# Side-chain replacements in an antibody Fv modeled against an Imm42 family immunity protein

## Starting design

The starting design was an antibody Fv, made of a heavy and a light variable domain, directed at an Imm42 family immunity protein from Burkholderiaceae. All structures here were computed, and each binding outcome is a prediction drawn from them, not a measurement.

Target sequence, possibly one domain of the protein: MIFGDPNLFSVWFDPVELWSTNSIKNGCLSYVIGGKFISTAKSTIGADITQMSALECLRRDIGDGGIFDLPVREAYKVLCDRAFPSVDSGANCSERTYLVSVGSLLDDGHNIFLLNSESKSKLICGCDGDSGESVFELILDNGVVESVIRGSIDGWGAFMRMIKNI

Starting Fv: VH: EVKLVESGGGLVKPGGSLKLSCAASGFTLGYSTVSWVRQTADKRLEWVASIYSQSLTEYSGSVKGRFTISRDIARNILYLQMSSLRSEDTAMYYCARRDGIFPGFAYWGQGTLVTVSA VL: DVVVTQTPLSLPVSLGDQASISCRSSQSLEEGFFPSYLEWYLQKPGQSPKLLIYKASNRASGVPDRFSGSGSGTDFTLKISRVEAEDLGVYYCFQIDIWSITFGGGTKLEIK

In silico complex, binder last:
């Protein structure tokens, strides 16, 4: 099942019946961003959906943290340093306002951030261990990422209800 | 500004058919969850149908097999094709949209009345 | 199947009173590895329903802070700290989970 536009932003989840029980669906979860697949095959999909529903971008206007116009690799580093501070940094807590990768995607090292300026939004994407070499960005209209994430959560709920109504 | 306007309600005989429309503006239907919710004369609200993606639709047990939800993304119109209508389908029919920031039905139309009577 | 019970059916109040409306589900909304959503709506006479509360406790845009939602699991409550005339109407809870999509039966808030 795919939600959204894979040329912009989409969420794809595909439960694998052989890995699953009646109540726990395991399988693949992907964000497809500008045609690039950012995927994990280690998803407990319901757990990832629960974490997606708790994202800050689905609770409030998150803004851009004053970093929308930074070069992409520099912005990615700032966002990662805020989201995953070292124990010795003196930070009281992590700042994950802009983080939109959750659960199994995050566990596989996929760090995906959303920034919302007044006119446009930006996804900034990277992977742990890549020295920032694979970091990229995509510009989108405001609200698209949030709407697609919401639509995927709702669509998963509908899928689960259809299975249980048989 | 998000706006939803229902139309196509009216008086119909049992066993008849009717097609409701919901004209949407201020957002793109393709990304949003949009639903039909009805209200009977006793004021009870009842979820009728939802459309979630280009391929995914869902119906309440009371209307499954008789009603079809669809949309025209290019014209930004949501439809409810109703068939085999019964007196218990008499209700005010609302279209409603779930917001990307709020999980609830943040936007409702004014409703269109369907009366099923001999 | 999840059954959603809303109490009371009618709630007569004086203006300025506190009001409390209950919504109970037959199963916990936090089970089944899917986020369950509990929402509250107000329908004023002659109007469409309007969202008041989403995710059990979050006020929708433009909703006064005299409205508050609380609860988890099976038991949810909507409170109005000081009822005003514009608060009169029918209140509905709404639940979505992996089992069902269900409105509560409604609570009419009215002047006694």
């Amino acid at each position: 099942m795919i939600f959204g536009d894979p040329n912009l932003f989409s969420v794809w989840f595909d439960p694998v019946e052989l890995w699953s029980t009646n109540s726990i669906k395991n399988g693949c979860l992907s964000y497809v961003i500008g045609g690039k697949f950012i995927s994990t095959a280690k998803s407990t999909i319901g757990a990832d959906i629960t974490q997606m529903s708790a994202l800050e971008c689905l609770r409030r206007d998150i803004g851009d943290g004053g970093i929308f116009d930074l070069p992409v690799r520099e912005a990615y580093k700032v966002l990662c340093d805020r989201a995953f501070p070292s124990v010795d940094s003196g930070a009281n807590c992590s700042e994950r306002t802009y983080l939109v990768s959750v659960g199994s995607l995050l566990d596989d090292g996929h760090n995906i951030f959303l920034l919302n300026s007044e006119s446009k939004s930006k996804l900034i994407c990277g992977c742990d261990g890549d020295s920032g070499e694979s970091v990229f960005e995509l510009i989108l209209d405001n609200g698209v990422v949030e709407s697609v994430i919401r639509g995927s959560i709702d669509g998963w709920g509908a899928f689960m209800r259809m299975i249980k109504n048989i | 500004e998000v706006k939803l306007v229902e139309s196509g309600g009216g008086l119909v005989k049992p066993g008849g058919s009717l097609k409701l429309s919901c004209a949407a503006s201020g957002f793109t239907l393709g990304y949003s969850t949009v639903s039909w919710v009805r209200q009977t004369a006793d004021k009870r609200l009842e979820w009728v149908a939802s459309i979630y993606s280009q391929s995914l639709t869902e119906y309440s047990g009371s209307v499954k097999g008789r009603f079809t939800i669809s949309r025209d993304i290019a014209r930004n119109i949501l439809y409810l094709q109703m068939s085999s209508l019964r007196s218990e389908d008499t209700a005010m029919y609302y279209c409603a949209r779930r917001d990307g920031i709020f999980p609830g039905f943040a936007y409702w139309g004014q409703g269109t009345l369907v009366t099923v009577s001999a | 199947d999840v059954v959603v019970t809303q109490t009371p059916l009618s709630l007569p109040v004086s203006l300025g009173d506190q009001a409390s409306i209950s919504c109970r589900s037959s199963q916990s909304l936090e089970e089944g590895f899917f986020p369950s959503y509990l929402e509250w709506y107000l329908q004023k006479p002659g109007q469409s329903p309007k969202l008041l509360i989403y995710k059990a406790s979050n006020r929708a845009s433009g909703v006064p802070d005299r409205f508050s939602g609380s609860g988890s699991g099976t038991d949810f409550t909507l409170k109005i700290s000081r009822v005003e005339a514009e608060d009169l109407g029918v209140y509905y809870c709404f639940q979505i989970d992996i089992w069902s999509i269900t409105f509560g039966g409604g609570t009419k808030l009215e002047i006694k």

Numbering runs sequentially along each chain and follows no antibody scheme. Binder residues are labeled heavy or light, and all others belong to the target.

The Fv sat mainly against the helical stretch from V144 to K164. Heavy Y31 rested against G4, V144 and V148, while heavy S53 and L56 reached F3 in the N-terminal strand. Heavy T33, Y52 and R98 gathered around D154, and heavy E58 paired with R161. Light CDR-L1 extended to a second helical patch around G46 to S53, and CDR-L3 lay alongside R161 and K164.

## Step 1: heavy E58→I/G100→T and light P35→S/I96→F

These four replacements were predicted to impair binding severely, and the starting design was kept. The variant could not be placed reliably on the target, so its contacts were unknown. Heavy E58 had formed a salt bridge with R161, which isoleucine cannot make, and light P35 had nestled against I49 and S53. Heavy G100 and light I96 had only grazed the target. Losing the charge pair or the rigid proline may have mattered, but the effects could not be separated.

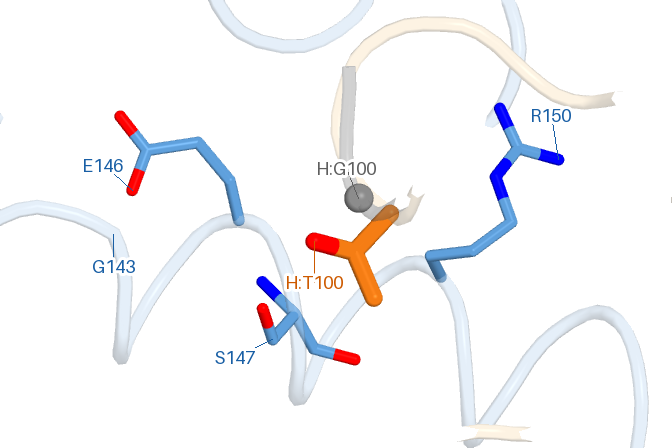
Heavy G100→T, overlaid on the earlier design's pose near G143, E146, S147 and R150, with the old side chain gray, the new one orange and target residues blue. Throughout, dashed lines are the polar contacts of just the one model drawn; the text counts only contacts that most of the models share.

## Step 2: heavy Y31→K

Lysine at this CDR-H1 position was expected to reduce affinity sharply and was not retained. The tyrosine had covered G4, V144 and V148, whereas the variant had no dependable binding geometry. A flexible, charged side chain was probably a poor substitute for a broad ring on this largely nonpolar patch.

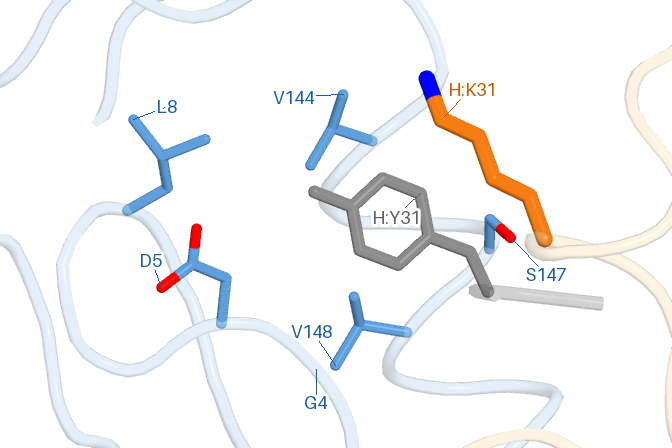
Heavy Y31→K with target residues G4, D5, V144 and V148.

## Step 3: heavy S53→T

Predicted binding was essentially unchanged by this replacement, and serine stayed. In CDR-H2, the serine had sat against F3, while threonine only brushed F3, S147 and G151. Heavy Q54 gained a hydrogen bond to the G4 backbone, but heavy Y31 lost G4 and V148, and heavy Y52 lost G155. The extra methyl group seemed to be accommodated through small shifts whose gains and losses canceled.

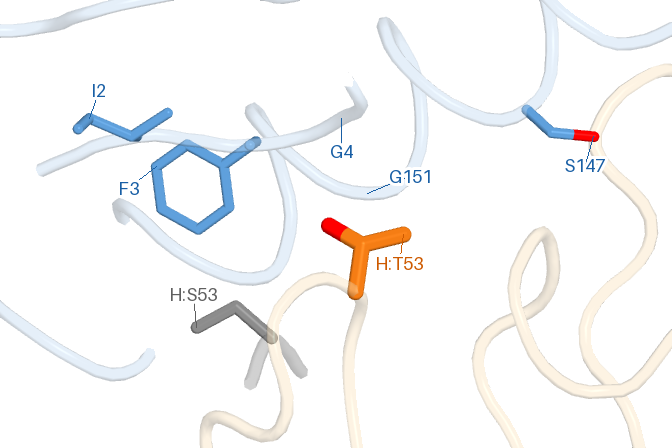
Heavy S53→T beside F3, G4, S147 and G151 of the target.

## Step 4: heavy Y52→A

A large loss of affinity was expected from this replacement, which was discarded. The CDR-H2 tyrosine had lain across D154, G155 and A158 and hydrogen-bonded to R161. With alanine, no credible complex emerged. Glycine and alanine leave a helix surface open enough for a ring to lie close, and a methyl group presumably could not cover that space.

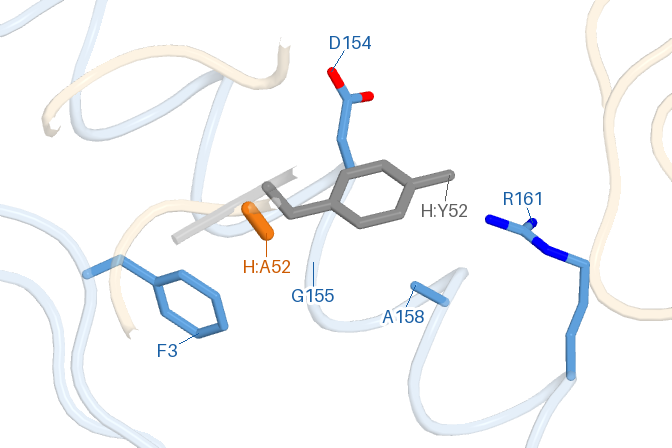
Heavy Y52→A with target residues D154, G155, A158 and R161.

## Step 5: heavy T33→S/Y52→V and light F33→M/S100→P

This combination was predicted to impair binding heavily, leaving the starting design in place. The variant's position on the target was unresolved. Heavy T33 had hydrogen-bonded to D154, light F33 had contacted I24 and G46, and light S100 had skimmed R161. Removal of the heavy Y52 ring was a plausible cause in view of step 4, although the other replacements could have contributed.

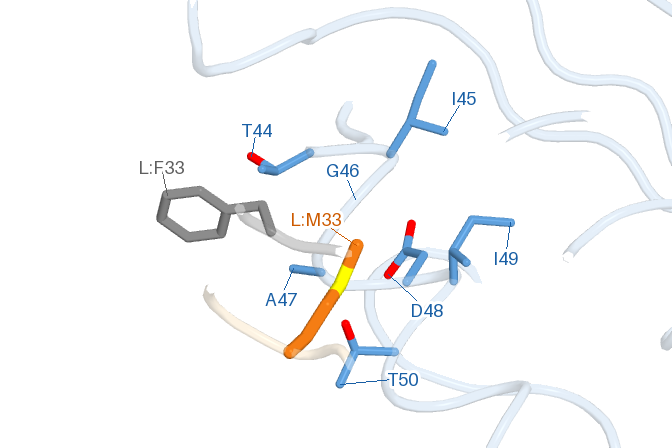
Light F33→M, overlaid on the earlier design's pose, near target residues I45, G46, A47 and T50.

## Step 6: heavy E58→L

On its own, this CDR-H2 replacement was expected to reduce affinity greatly, so glutamate was kept. The glutamate had touched A158 and formed the salt bridge with R161, and the leucine variant gave no trustworthy pose. Because leucine is similar in size but uncharged, the result suggested that charge pairing mattered here. The same loss may have contributed in step 1.

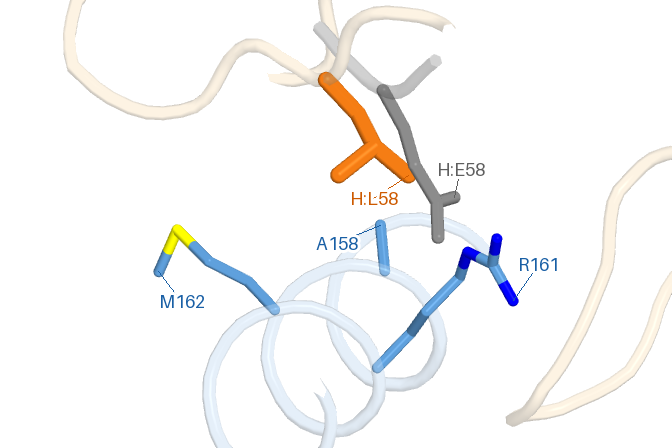
Heavy E58→L facing A158, R161 and M162 on the target.

## Step 7: heavy G100→F/I101→T/P103→S and light W99→D

Together, these replacements were predicted to improve binding substantially, and the variant became the best design so far. In CDR-H3, heavy G100 had made only glancing contacts, whereas phenylalanine settled against G143, E146, S147 and R150. Heavy T101 rested on R59, where isoleucine had loosely skirted C57 to R60. Heavy S103 kept only a faint version of the proline's contact with R150. In CDR-L3, light W99 had leaned on K164, and aspartate formed a salt bridge with it.

The added ring probably filled unused space along the helix, and the new acid complemented a basic side chain. No single replacement could be credited from this step.

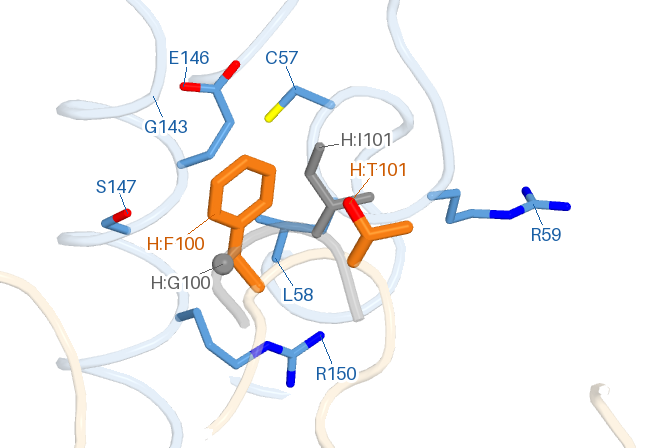
Heavy G100→F/I101→T with target residues R59, G143, E146, S147 and R150.

## Step 8: heavy Y31→F

This replacement was expected to reduce affinity relative to the step 7 design and was not adopted. Phenylalanine kept G4 and touched D5 but lost V144 and V148, while light I98 gained contact with K164. The hydroxyl may have helped seat the ring against the valines, although no hydrogen bond was evident to explain its role. The ring alone appeared insufficient to replace tyrosine.

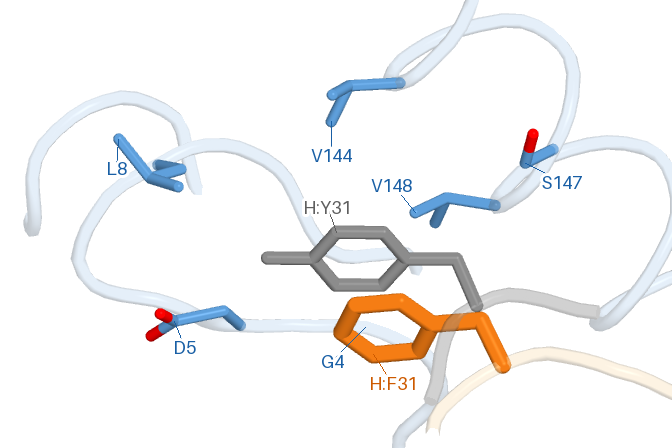
Heavy Y31→F among target residues G4, D5, V144 and V148.

## Step 9: heavy L56→F/E58→W/F100→L and light K55→R

Binding was predicted to be strongly impaired by this set, and the step 7 design was retained. The Fv adopted a different pose. Heavy position 56 moved from F3 and G155 to P15, E17 and F159. Heavy W58 met F159, M162 and I163 in place of the glutamate's A158 contact and R161 salt bridge. Heavy L100 was far from the phenylalanine's site, just grazing I2 and F3. Light K55 had been near the like-charged R150, whereas arginine paired with D154.

These new contacts looked chemically reasonable, but they apparently did not compensate for the arrangement that was lost.

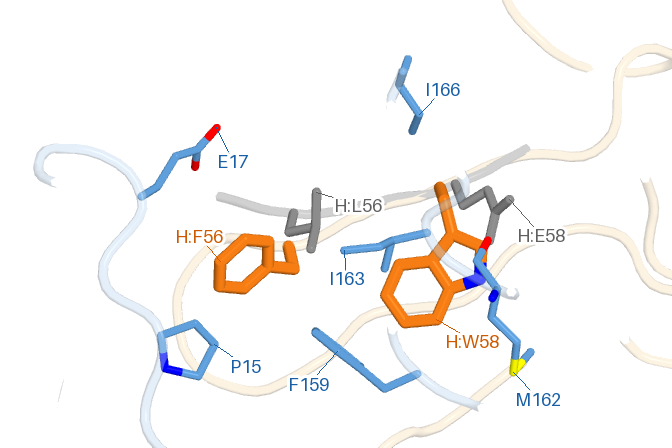
Heavy L56→F/E58→W near P15, E17, F159, M162 and I163, with the earlier binder overlaid on the variant's pose.

## Step 10: light G32→D

No appreciable change in affinity was expected from this CDR-L1 replacement, and glycine was kept. The glycine backbone had hydrogen-bonded to T50, whereas aspartate made no lasting contact with the target. Light I98 gained contact with K164. The T50 bond therefore seemed either dispensable or readily offset.

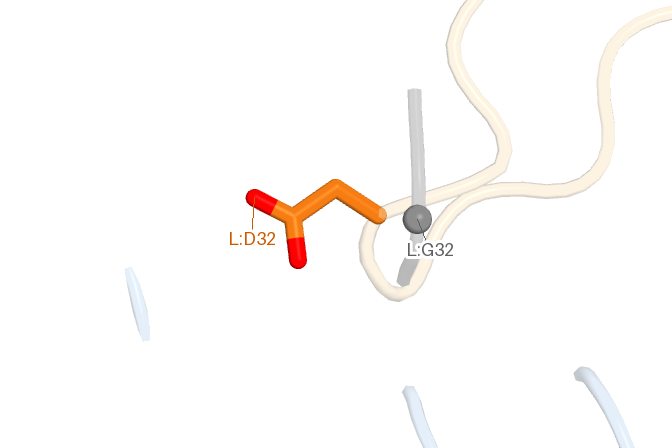
Light G32→D, with no target residue near enough to be drawn.

## Step 11: heavy Y31→F/Y52→V and light I96→Q/I98→E

The prediction for this group was a severe impairment of binding, and none of it was carried forward. No reliable complex was obtained. Both heavy tyrosines had covered the main helical stretch, and altering either alone had already been unfavorable. Light I98 had contacted the nonpolar M160, an unlikely partner for glutamate, and light I96 had been marginal to R161. Their respective contributions remained uncertain.

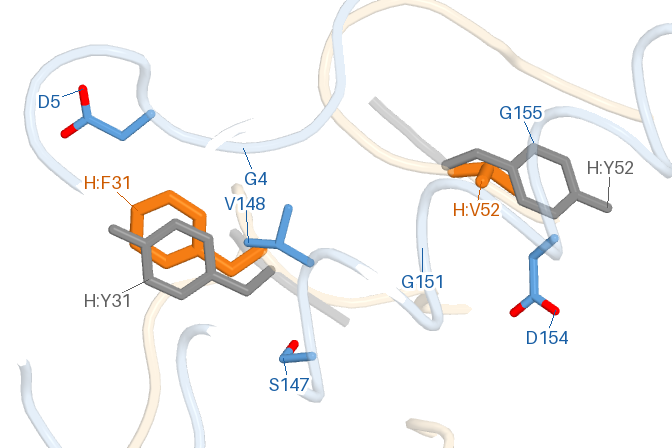
Heavy Y31→F/Y52→V with target residues G4, V148, D154 and G155.

## Step 12: heavy S53→Y and light I96→A/I98→P/I101→L

Affinity was expected to fall steeply with these replacements, so the step 7 design remained the best design so far. The variant found no convincing placement. Heavy S53 had sat close to F3, where threonine was tolerated but tyrosine may have been too bulky. The light isoleucines had bordered M160 and R161, and changing them together, especially by introducing proline, could have reshaped CDR-L3. Neither explanation was tested separately.

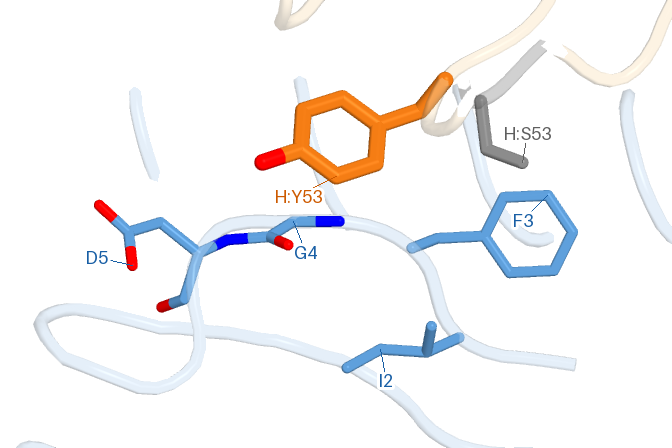
Heavy S53→Y next to I2, F3, G4 and D5 of the target.

## Step 13: light S100→R

This CDR-L3 replacement was predicted to improve binding, and the variant became the best design so far. Serine had made slight contact with R161, and arginine made no persistent target contact, though light I98 now reached R161. An indirect effect on the loop was possible, but the contacts did not clearly explain the gain.

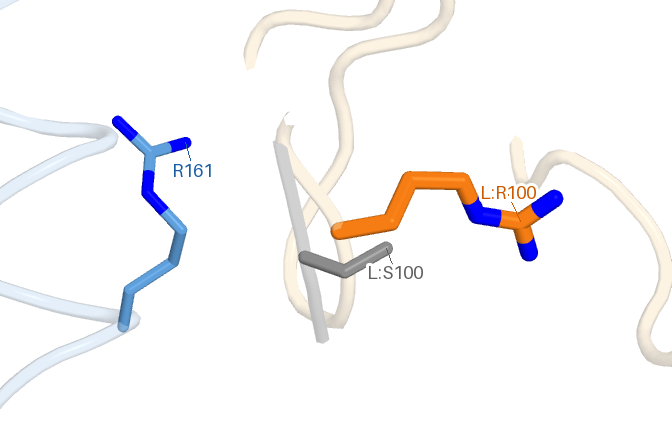
Light S100→R and target residue R161.

## Step 14: heavy F100→D

Compared with the step 13 design, aspartate here was expected to reduce affinity, and phenylalanine was retained. The ring had spanned G143, E146, S147 and R150, with a backbone hydrogen bond to R150. Aspartate engaged only S147, to which it hydrogen-bonded. Heavy T101 gained L58 and heavy F102 gained R59, while heavy Y31 lost V144. A short acid probably covered too little surface and may have been disfavored near E146. This supported a contribution from the ring in step 7.

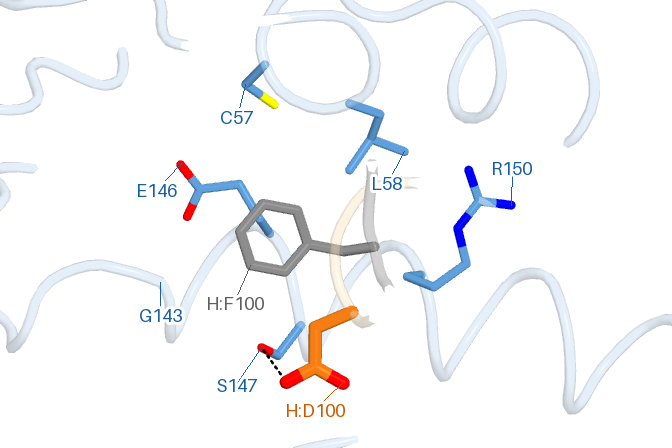
Heavy F100→D with target residues G143, E146, S147 and R150.

## Step 15: heavy Y52→L

Leucine at this position was predicted to impair binding greatly and was not kept. It preserved contact with D154 and A158 but lost G155. Heavy S53 also lost F3, and new contacts from heavy Q54 to I2 and F3 and from light F33 to I24 did not appear to compensate. Together with the alanine and valine variants, this suggested that the site called for tyrosine's broad, flat shape and that hydrophobicity alone was insufficient.

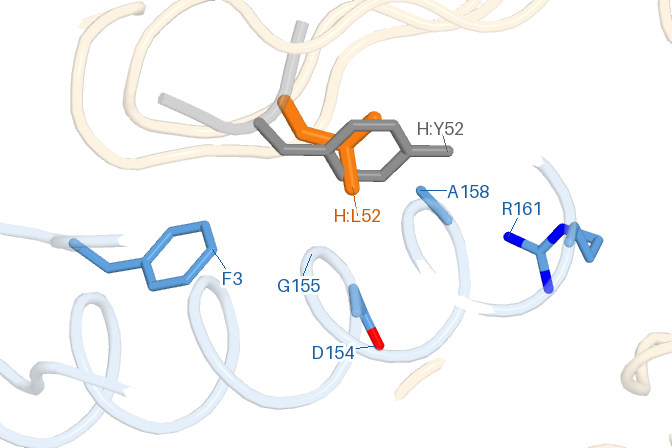
Heavy Y52→L with F3, D154, G155 and A158 of the target.

## Final design

The best design overall was that of step 13, carrying heavy G100→F/I101→T/P103→S and light W99→D/S100→R. Its interface was modeled with confidence, and it was predicted to bind far better than the starting design.

Final Fv: VH: EVKLVESGGGLVKPGGSLKLSCAASGFTLGYSTVSWVRQTADKRLEWVASIYSQSLTEYSGSVKGRFTISRDIARNILYLQMSSLRSEDTAMYYCARRDFTFSGFAYWGQGTLVTVSA VL: DVVVTQTPLSLPVSLGDQASISCRSSQSLEEGFFPSYLEWYLQKPGQSPKLLIYKASNRASGVPDRFSGSGSGTDFTLKISRVEAEDLGVYYCFQIDIDRITFGGGTKLEIK

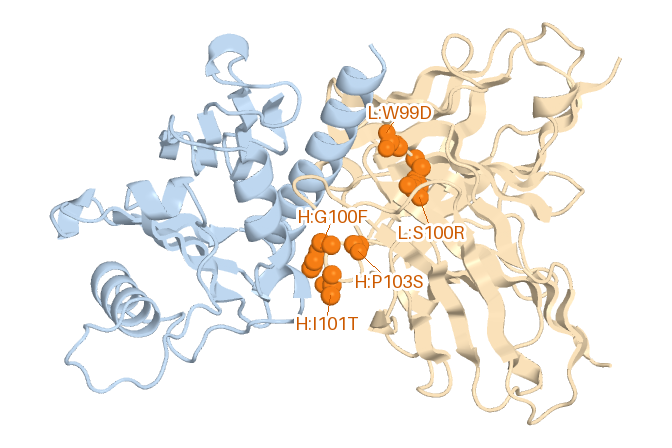
The whole final complex, with the target in pale blue, the binder in pale orange and the side chains that differ from the start as orange spheres.

## What the predictions favored against this target

The predictions favored aromatic side chains along the target's main helical stretch: heavy Y31 against G4, V144 and V148, heavy Y52 across D154, G155 and A158, and heavy F100 between G143 and R150. They also favored an acid at heavy 58 to pair with R161. Light D99 paired similarly with K164, although its benefit was never isolated. A small side chain suited heavy 53 beside F3, and arginine was preferred at light 100 for reasons that remained unclear.

The replacements to avoid, by these predictions, were alanine or aliphatic residues at heavy 52, lysine or even phenylalanine at heavy 31, nonpolar residues at heavy 58, and aspartate at heavy 100. New contacts elsewhere did not make up for weakening these positions in the modeled complexes.